Notes on a nanobody against an ACT domain-containing protein

The target was an ACT domain-containing protein from Candidatus Avacidaminococcus intestinavium, and the sequence used may be one domain of it. ACT domains are small folds that often serve as regulatory modules, many of them sensing amino acids. Everything said here about structure and binding was computed, not measured.

Target sequence: MSDVLVVQASNEETLLPRLLRVLAQQGLKVKDLRMTISKDEQELELNIVLSTLCAEQAVRLLAKQVAVKNVVRTNRYWQDAI

The binder was a nanobody of 122 residues, numbered sequentially along the chain.

Starting binder sequence: QVQLVESGGGSVQPGESLRLSCQASGRIFSVLDMAWYRQAPGKQRELVARISDGGVKAYGDSAWGRFTISRDNTRNTVYLQMTSLNVEDTAVYYCNGARVGSDGRIVGDDYWGRGTQVTVSS

Predicted starting complex, target first:
């Protein structure tokens, strides 16, 4: 399973633990994770690889979380553009 | 009962823009998560964009960077602004509205419009 979720959010200390908790509570297993924080430390970006097929539920779930601004569903795994 | 009516579809050339609108009937628009899906001939229907009842946006891979979803709860309308269109964007675009619970599951009625055709050809 290769669904990748890109989450763009405000940088809040409890955000990442909360996102992981709500995904786990719904059986949405994380296979891989990358987090980057903006230079001004106000924003963060999560790239989350799920090992399950329930990506539409995951998109809707993450869009309900406080501090989340955007969610992008993609099939592009860990590819940085030059 | 909610009815969804799409408009704004049509034929355009590559690189051009279109704005789709979806008008909802009924009083519950503000509690619905709204979405645009599309389906090209011979392909599965895919998520283009969605916007939660709280205004949080989500995008599918094909839309990210080019399309913007927005909503106007006073007009019971959701919009899809499409830019930099290409031939692969040719599809029927469907408006969707659903009540979505805090766990991300659809917990209420799942409403669909009849669709509007978008054709991109040179």
């Amino acid at each position: 399973m290769s669904d990748v979720l890109v989450v763009q959010a405000s940088n809040e200390e409890t955000l990442l633990p909360r996102l992981l908790r709500v995904l786990a509570q719904q059986g949405l297993k994380v296979k891989d994770l990358r987090m980057t924080i903006s230079k001004d430390e106000q924003e963060l970006e999560l790239n989350i690889v799920l090992s399950t097929l329930c990506a539409e539920q995951a998109v809707r779930l993450l869009a309900k979380q406080v501090a989340v601004k955007n969610v992008v569903r993609t099939n592009r795994y860990w590819q940085d553009a030059i | 009962q909610v009815q969804l009516v799409e408009s704004g579809g049509g034929s355009v050339q590559p690189g051009e823009s279109l704005r789709l609108s979806c008008q909802a009937s009924g009083r519950i628009f503000s509690v619905l998560d709204m979405a645009w899906y599309r389906q090209a001939p011979g392909k599965q229907r895919e998520l283009v964009a969605r916007i939660s009842d709280g205004g949080v946006k989500a995008y599918g891979d094909s839309a990210w960077g080019r399309f913007t979803i927005s909503r106007d709860n006073t007009r019971n309308t959701v919009y899809l602004q499409m830019t930099s269109l290409n031939v692969e964007d040719t599809a029927v675009y469907y408006c969707n509205g659903a009540r979505v619970g805090s766990d991300g599951r659809i917990v209420g009625d799942d409403y669909w419009g009849r669709g509007t055709q978008v054709t991109v050809s040179s």

The site on the target combined a helix face (Glu56, Gln57, Val59, Arg60, Leu61, Ala63, Lys64) with an edge strand running from Lys69 to Thr74, plus Val6 and the loop residues Val68, Asn75 and Arg76. It was rich in positive charge, with greasy patches between. In the starting model, binder residues 57, 59 and 61 paired backbone to backbone with the target strand. Binder Asp33 and Asp53 formed salt bridges with target Lys64, and the binder's CDR3 loop lay over the helix around target Arg60. Each candidate below was built on the best design so far, and its mutations were kept only if it ranked above that design.

The first candidate combined Ala58Val in CDR2 with Ile106Leu in CDR3. Ala58 had rested against target Val71, and Ile106 against target Arg60. The pair is predicted to strengthen binding, so both mutations were carried forward. Val58 now reached target Val59 as well as Val71, while Leu106 stayed on Arg60. The larger greasy side chain at 58 probably filled more of the space there, though the two changes were not separated.

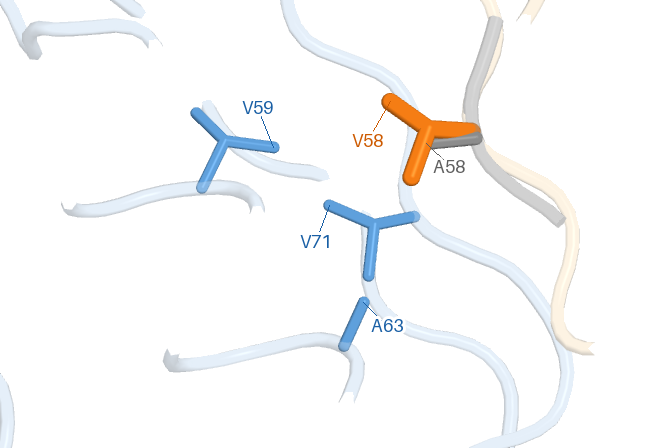
Close-up of Ala58Val, with the old side chain in gray, the new one in orange, and target residues Val59, Ala63 and Val71 in blue. Each close-up shows one of several predicted models, with close polar atoms joined by dashes; a bond that most other predictions lack is treated as absent in the text.

Next came Arg50Asn with Leu106Gly. In the best design so far, binder Arg50 made a salt bridge with target Glu56 and lay against target Arg60, despite the like charges; Leu106 covered the same Arg60. Computed binding went down sharply. The model no longer settled on a trustworthy placement, so there were no new contacts to read. Both mutations removed side-chain bulk from around Arg60, which may be why, but the pair leaves the blame undivided.

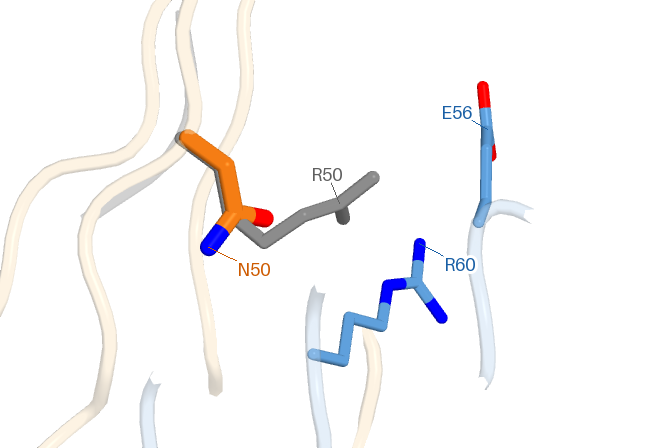
Close-up of Arg50Asn, with target residues Glu56 and Arg60.

The third candidate carried Tyr59Pro and Arg105Ser. Tyr59 paired through its backbone with target Val71 and Arg73, and Arg105 lay against target Gln57. This candidate is predicted to bind far more weakly. Pro59 leaned on target Val72 but lost the backbone pairing, and the neighboring pairing of binder Asp61 with Arg73 went too. Ser105 made only slight contact with Gln57 and Arg60. Proline has no backbone N-H to offer, which likely hurt the strand pairing, although the second mutation may have contributed.

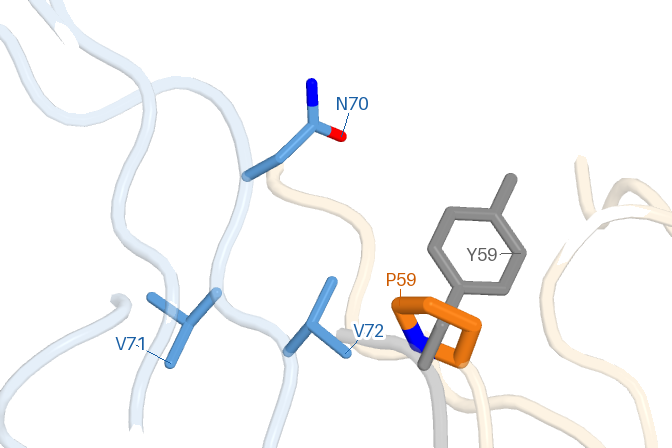
Close-up of Tyr59Pro, with target residues Asn70, Val71 and Val72.

Val58Phe was then tried alone. Val58 sat against target Val59 and Val71. The change is predicted to weaken binding, by a plain margin. Phe58 kept both of those neighbors and even added target Arg73, so the contact list does not explain the loss. The ring may simply be too bulky for this spot.

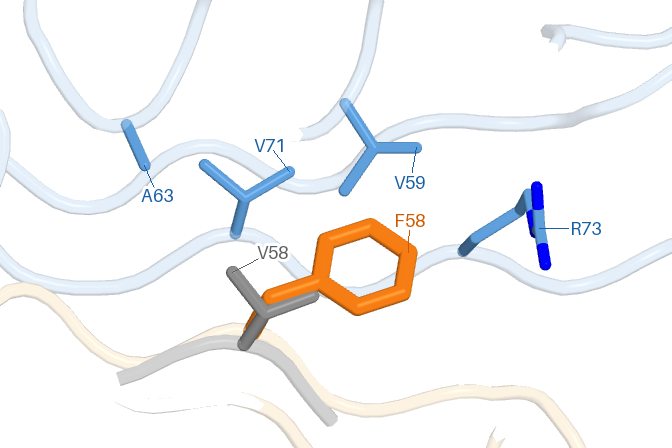
Close-up of Val58Phe, with target residues Val59, Ala63, Val71 and Arg73.

Another single mutation, Leu106Asn, replaced a greasy side chain that lay on target Arg60 with a polar one. Computed binding went down, again plainly. Asn106 met Arg60 only in passing. The likely reason is the loss of nonpolar contact with the long arginine side chain.

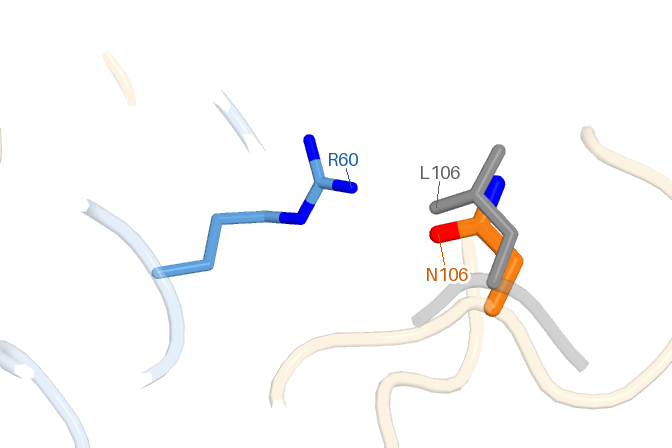
Close-up of Leu106Asn, with target residue Arg60.

Arg50Pro and Val100Thr were tested together. Arg50 held its salt bridge with target Glu56 and its contact with Arg60, while Val100 in CDR3 rested on target Arg60 and Lys64. The pair is predicted to weaken binding severely, and no reliable docked arrangement emerged. Proline cannot replace arginine's charge, which may account for part of the drop; what Val100Thr did on its own remains unknown.

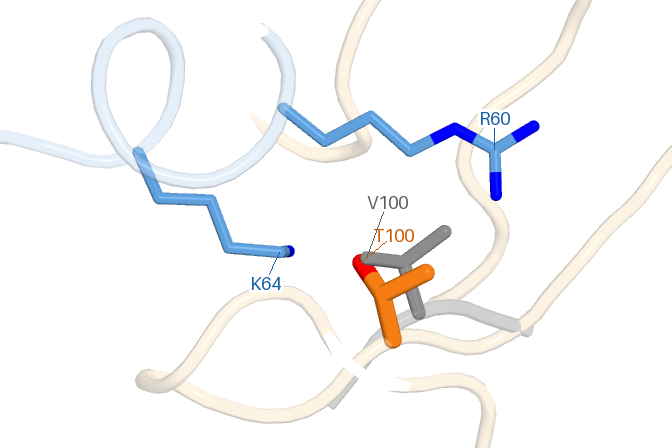
Close-up of Val100Thr, with target residues Arg60 and Lys64.

Asp53Trp changed a CDR2 residue that, in the best design so far, touched target Lys64 only lightly, having formed a salt bridge with it in the starting model. Binding is expected to be much weaker with this single change. The modelled complex lost its definition. Tryptophan swaps a negative charge near a lysine for a large neutral ring, and either the lost charge or the added bulk could be responsible.

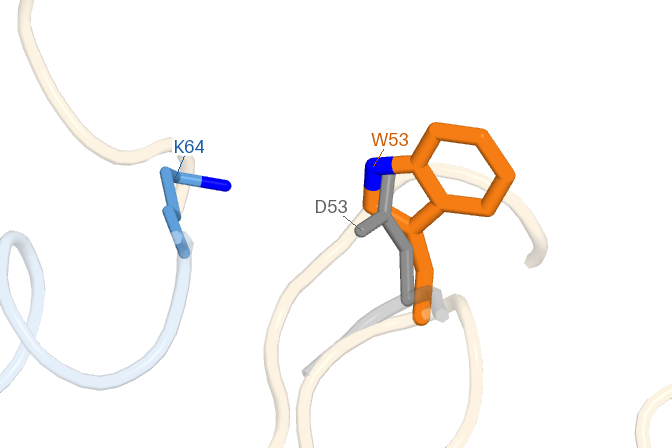
Close-up of Asp53Trp, the variant laid onto the earlier design's pose, with target residue Lys64.

The next candidate paired Lys57Asp with Leu106Ala. Lys57 joined the target strand through its backbone, at Lys69 and Val71, and Leu106 covered target Arg60. Computed binding fell a long way, and the model gave no dependable picture of the new side chains. Alanine is smaller than leucine and would cover less of Arg60, which is one plausible cause. The effect of Asp57 cannot be told apart from it.

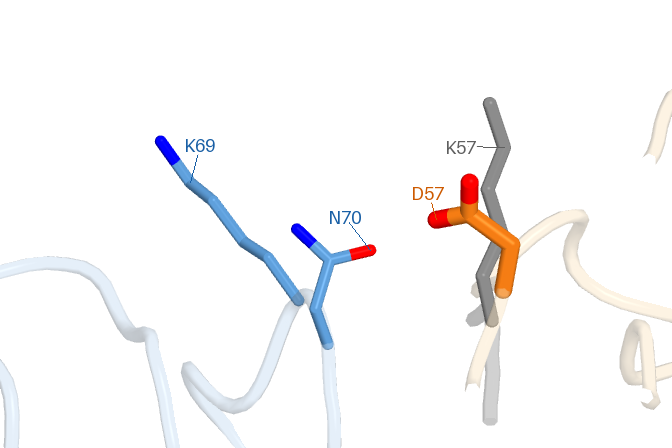
Close-up of Lys57Asp, the variant laid onto the earlier design's pose, with target residues Lys69 and Asn70.

Val100Lys and Ser102Ala followed, both in CDR3. Val100 sat on target Arg60 and Lys64, and Ser102 grazed target Leu61 and Lys64. The combination is predicted to weaken binding greatly, with the docked position left uncertain. A lysine at 100 would bring positive charge toward two positive target residues, so repulsion is a reasonable suspect. Ser102Ala was never tried separately.

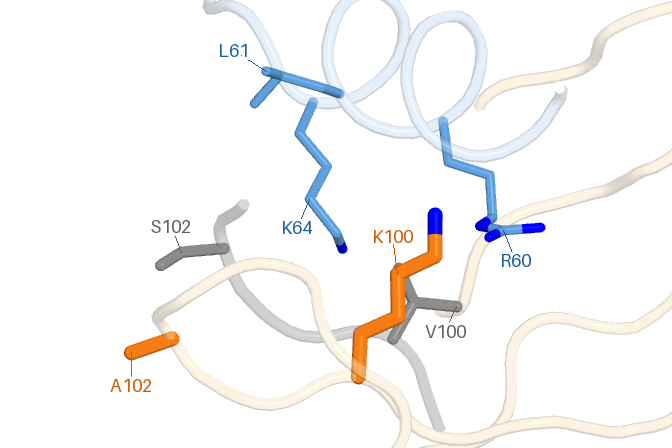
Close-up of Val100Lys and Ser102Ala, the variant laid onto the earlier design's pose, with target residues Arg60, Leu61 and Lys64.

Ser52Thr and Leu106Tyr came as a pair. Ser52 had no steady contact with the target, and Leu106 lay on target Arg60. This candidate is predicted to strengthen binding and became the best design so far, with both mutations kept. Tyr106 still covered Arg60, and Thr52 brushed target Ala63 and Lys64. An aromatic ring often sits well against an arginine, which may have helped, though Thr52 could share the gain.

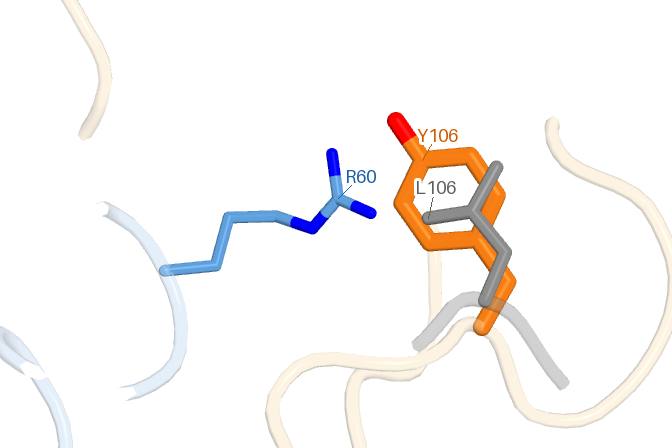
Close-up of Leu106Tyr, with target residue Arg60.

Arg50Gln was combined with Arg105Lys. Arg50 bridged to target Glu56 and lay on Arg60; Arg105 lay on target Gln57. Computed binding stayed about level, so neither mutation was adopted. Gln50 gave up the salt bridge but still covered Arg60, and Lys105 remained on Gln57. Losing the attraction to Glu56 may have been offset by removing a positive charge from beside Arg60.

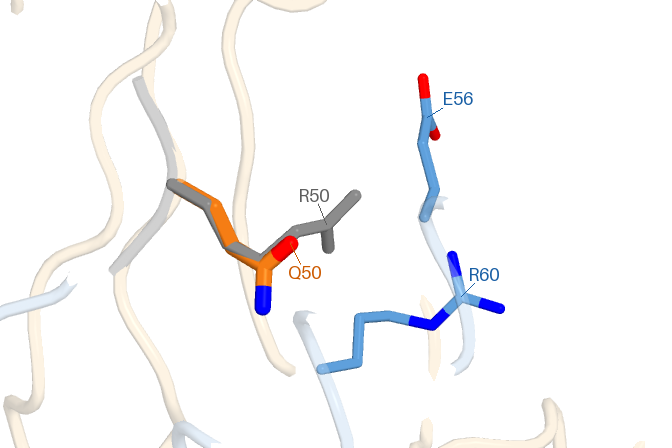
Close-up of Arg50Gln, with target residues Glu56 and Arg60.

Gly104Leu altered a CDR3 glycine whose backbone hydrogen-bonded to target Arg60. Predicted binding dropped heavily from this one change, and the modelled placement could not be trusted. Glycine has no side chain, so leucine probably crowded a place where the loop runs close to the helix.

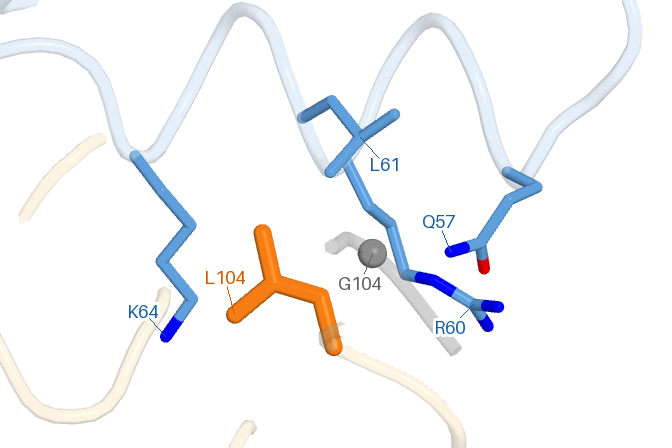
Close-up of Gly104Leu, with target residues Gln57, Arg60, Leu61 and Lys64.

Arg105Ser, seen earlier beside Tyr59Pro, was now tried alone. Arg105 lay against target Gln57. The mutation is predicted to leave binding essentially unchanged, and the best design so far stood. Ser105 made only faint contact with Gln57 and Arg60, which suggests the arginine's contact was worth little. It also points to Tyr59Pro as the main cause of the earlier drop.

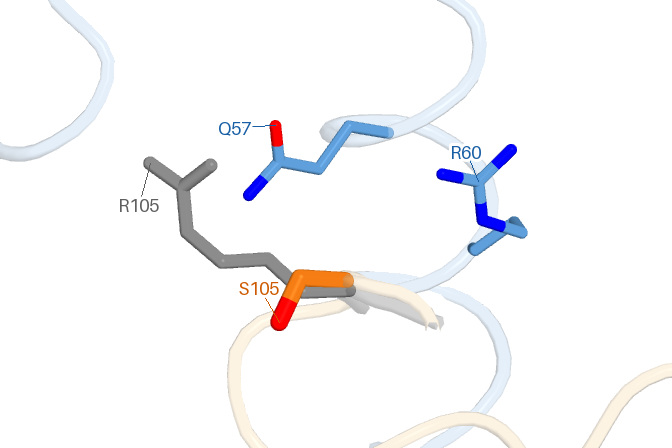
Close-up of Arg105Ser, with target residues Gln57 and Arg60.

Gly104Asn and Tyr106Trp were introduced together. Gly104 supplied its backbone hydrogen bond to target Arg60, and Tyr106 covered the same residue. The pair is predicted to weaken binding by a large amount, and the interface could not be modelled with confidence. Asparagine again put a side chain where glycine had none, a likely source of crowding. Whether tryptophan at 106 is harmful by itself was not shown.

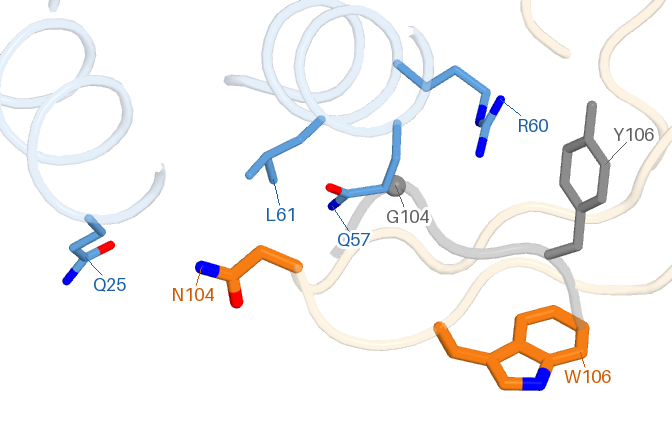
Close-up of Gly104Asn and Tyr106Trp, the variant laid onto the earlier design's pose, with target residues Gln25, Gln57, Arg60 and Leu61.

Arg50Gln returned, this time with Gly104Gln. The starting contacts were the salt bridge from Arg50 to target Glu56, its packing on Arg60, and the backbone hydrogen bond from Gly104 to Arg60. Computed binding went down steeply, and the pose was lost. Since Arg50Gln had been tolerated alongside Arg105Lys, the side chain added at 104 is the likelier culprit.

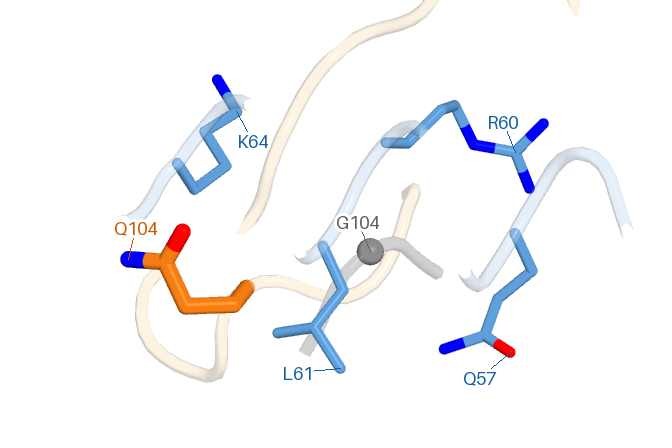
Close-up of Gly104Gln, the variant laid onto the earlier design's pose, with target residues Gln57, Arg60, Leu61 and Lys64.

Lys57Thr was a single change in CDR2, where Lys57 paired backbone to backbone with target Lys69 and Val71. It is predicted to strengthen binding, and Thr57 was carried forward. The strand pairing survived, and Thr57 added a hydrogen bond to target Asn70. Binder Tyr59 also came to rest on Asn70, while Asp61 lost its packing on target Arg76. A short polar side chain seems to suit this spot, and the change also removed a positive charge near Lys69.

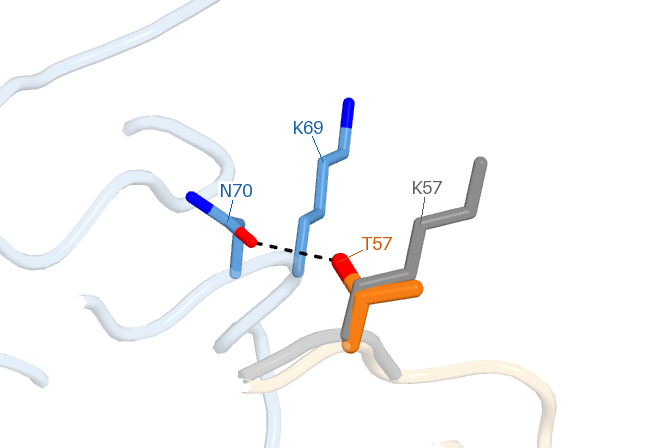
Close-up of Lys57Thr, with target residues Lys69 and Asn70.

Val56Ile and Tyr106Ser were tried as a pair. Val56 nestled against target Ala63, Val68 and Lys69, and Tyr106 lay on Arg60. The candidate is predicted to bind much more weakly, with no settled arrangement at either position. Serine is too small to cover Arg60 as tyrosine did, which probably mattered; the part played by Ile56 is unresolved.

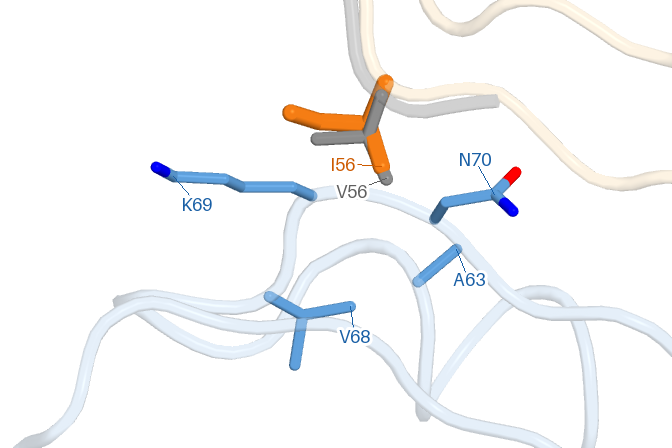
Close-up of Val56Ile, with target residues Ala63, Val68, Lys69 and Asn70.

Asp103Thr was joined to Gly104Leu. The backbones of Asp103 and Gly104 hydrogen-bonded to target Gln57 and Arg60 respectively. Computed binding again fell far. Thr103 held no steady contact, and Leu104 moved onto target Lys64. Binder Thr52 gained contact with Lys64, but Val100 lost its packing on Arg60. Gly104Leu had already been very costly alone, so it could account for much of this; any share from Asp103Thr is unclear.

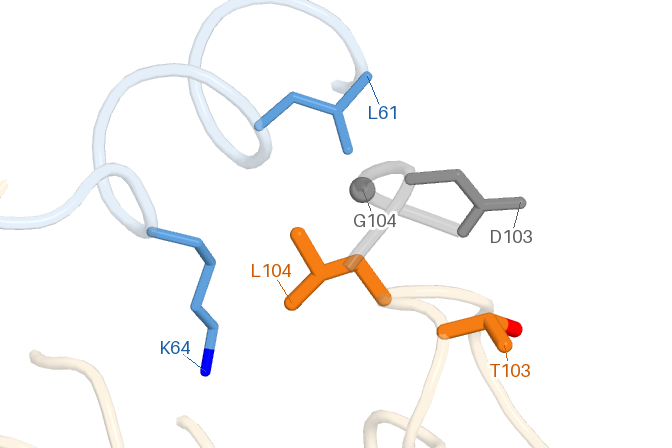
Close-up of Gly104Leu and Asp103Thr, the old binder laid onto the new pose, with target residues Leu61 and Lys64.

Arg50Asn was then examined without a partner. Arg50 made the salt bridge with target Glu56 and lay on Arg60. The mutation is predicted to weaken binding, plainly but not drastically. The binder took up a different pose, with Asn50 against target Leu61. Asparagine is shorter than arginine and uncharged, so it probably could not keep the contacts on Glu56 and Arg60; glutamine, which is longer, had still covered Arg60.

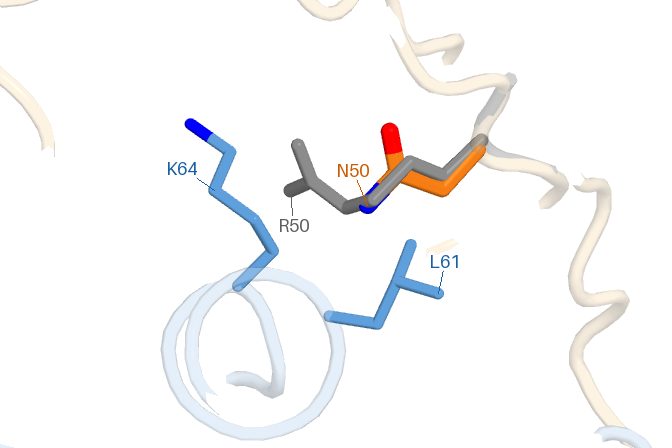
Close-up of Arg50Asn, the old binder laid onto the new pose, with target residues Leu61 and Lys64.

The overall best was therefore the design that had taken up Lys57Thr. It differs from the start by Ser52Thr, Lys57Thr, Ala58Val and Ile106Tyr, and is predicted to bind far more strongly than the starting nanobody, through a confidently modelled interface.

Final binder sequence: QVQLVESGGGSVQPGESLRLSCQASGRIFSVLDMAWYRQAPGKQRELVARITDGGVTVYGDSAWGRFTISRDNTRNTVYLQMTSLNVEDTAVYYCNGARVGSDGRYVGDDYWGRGTQVTVSS

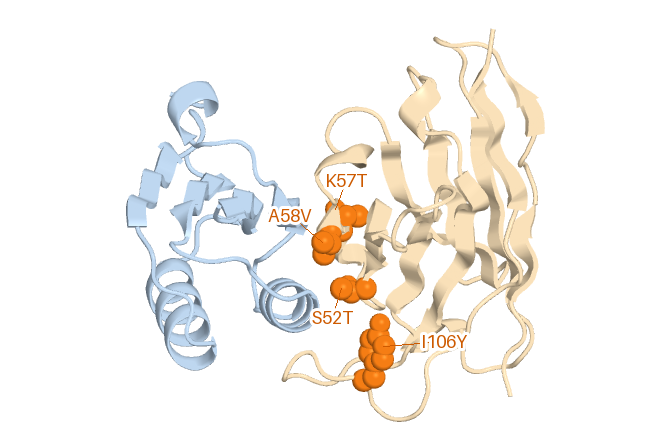
The whole final complex, with the target in pale blue, the binder in pale orange, and the side chains that differ from the start as orange spheres.

Taken together, the predictions favor a binder that pairs with the target's edge strand and covers the helix around Arg60. Binder positions 57, 59 and 61 carry the strand pairing. Proline at 59 is best avoided, and threonine suits 57, where it can also reach target Asn70. Position 58 favors a mid-sized greasy side chain: valine did well, though it arrived with another change, and phenylalanine was worse.

Over target Arg60, position 106 favors a side chain with broad contact, and tyrosine is the best seen, although it came in together with Ser52Thr. Asparagine was worse alone; glycine, alanine and serine appeared only in poor pairs. Position 104 should stay glycine, since leucine was very costly alone and asparagine and glutamine featured in failing pairs. At 100, valine is the safe choice, as threonine and lysine were tried only in combinations that fared badly.

Charge needs matching too. Aspartates at 33 and 53 suit target Lys64, and tryptophan at 53 should be avoided. Arginine at 50 can pair with target Glu56; glutamine looked tolerable there, but asparagine did not. Position 105 is forgiving, and so a reasonable place to change residues for other reasons.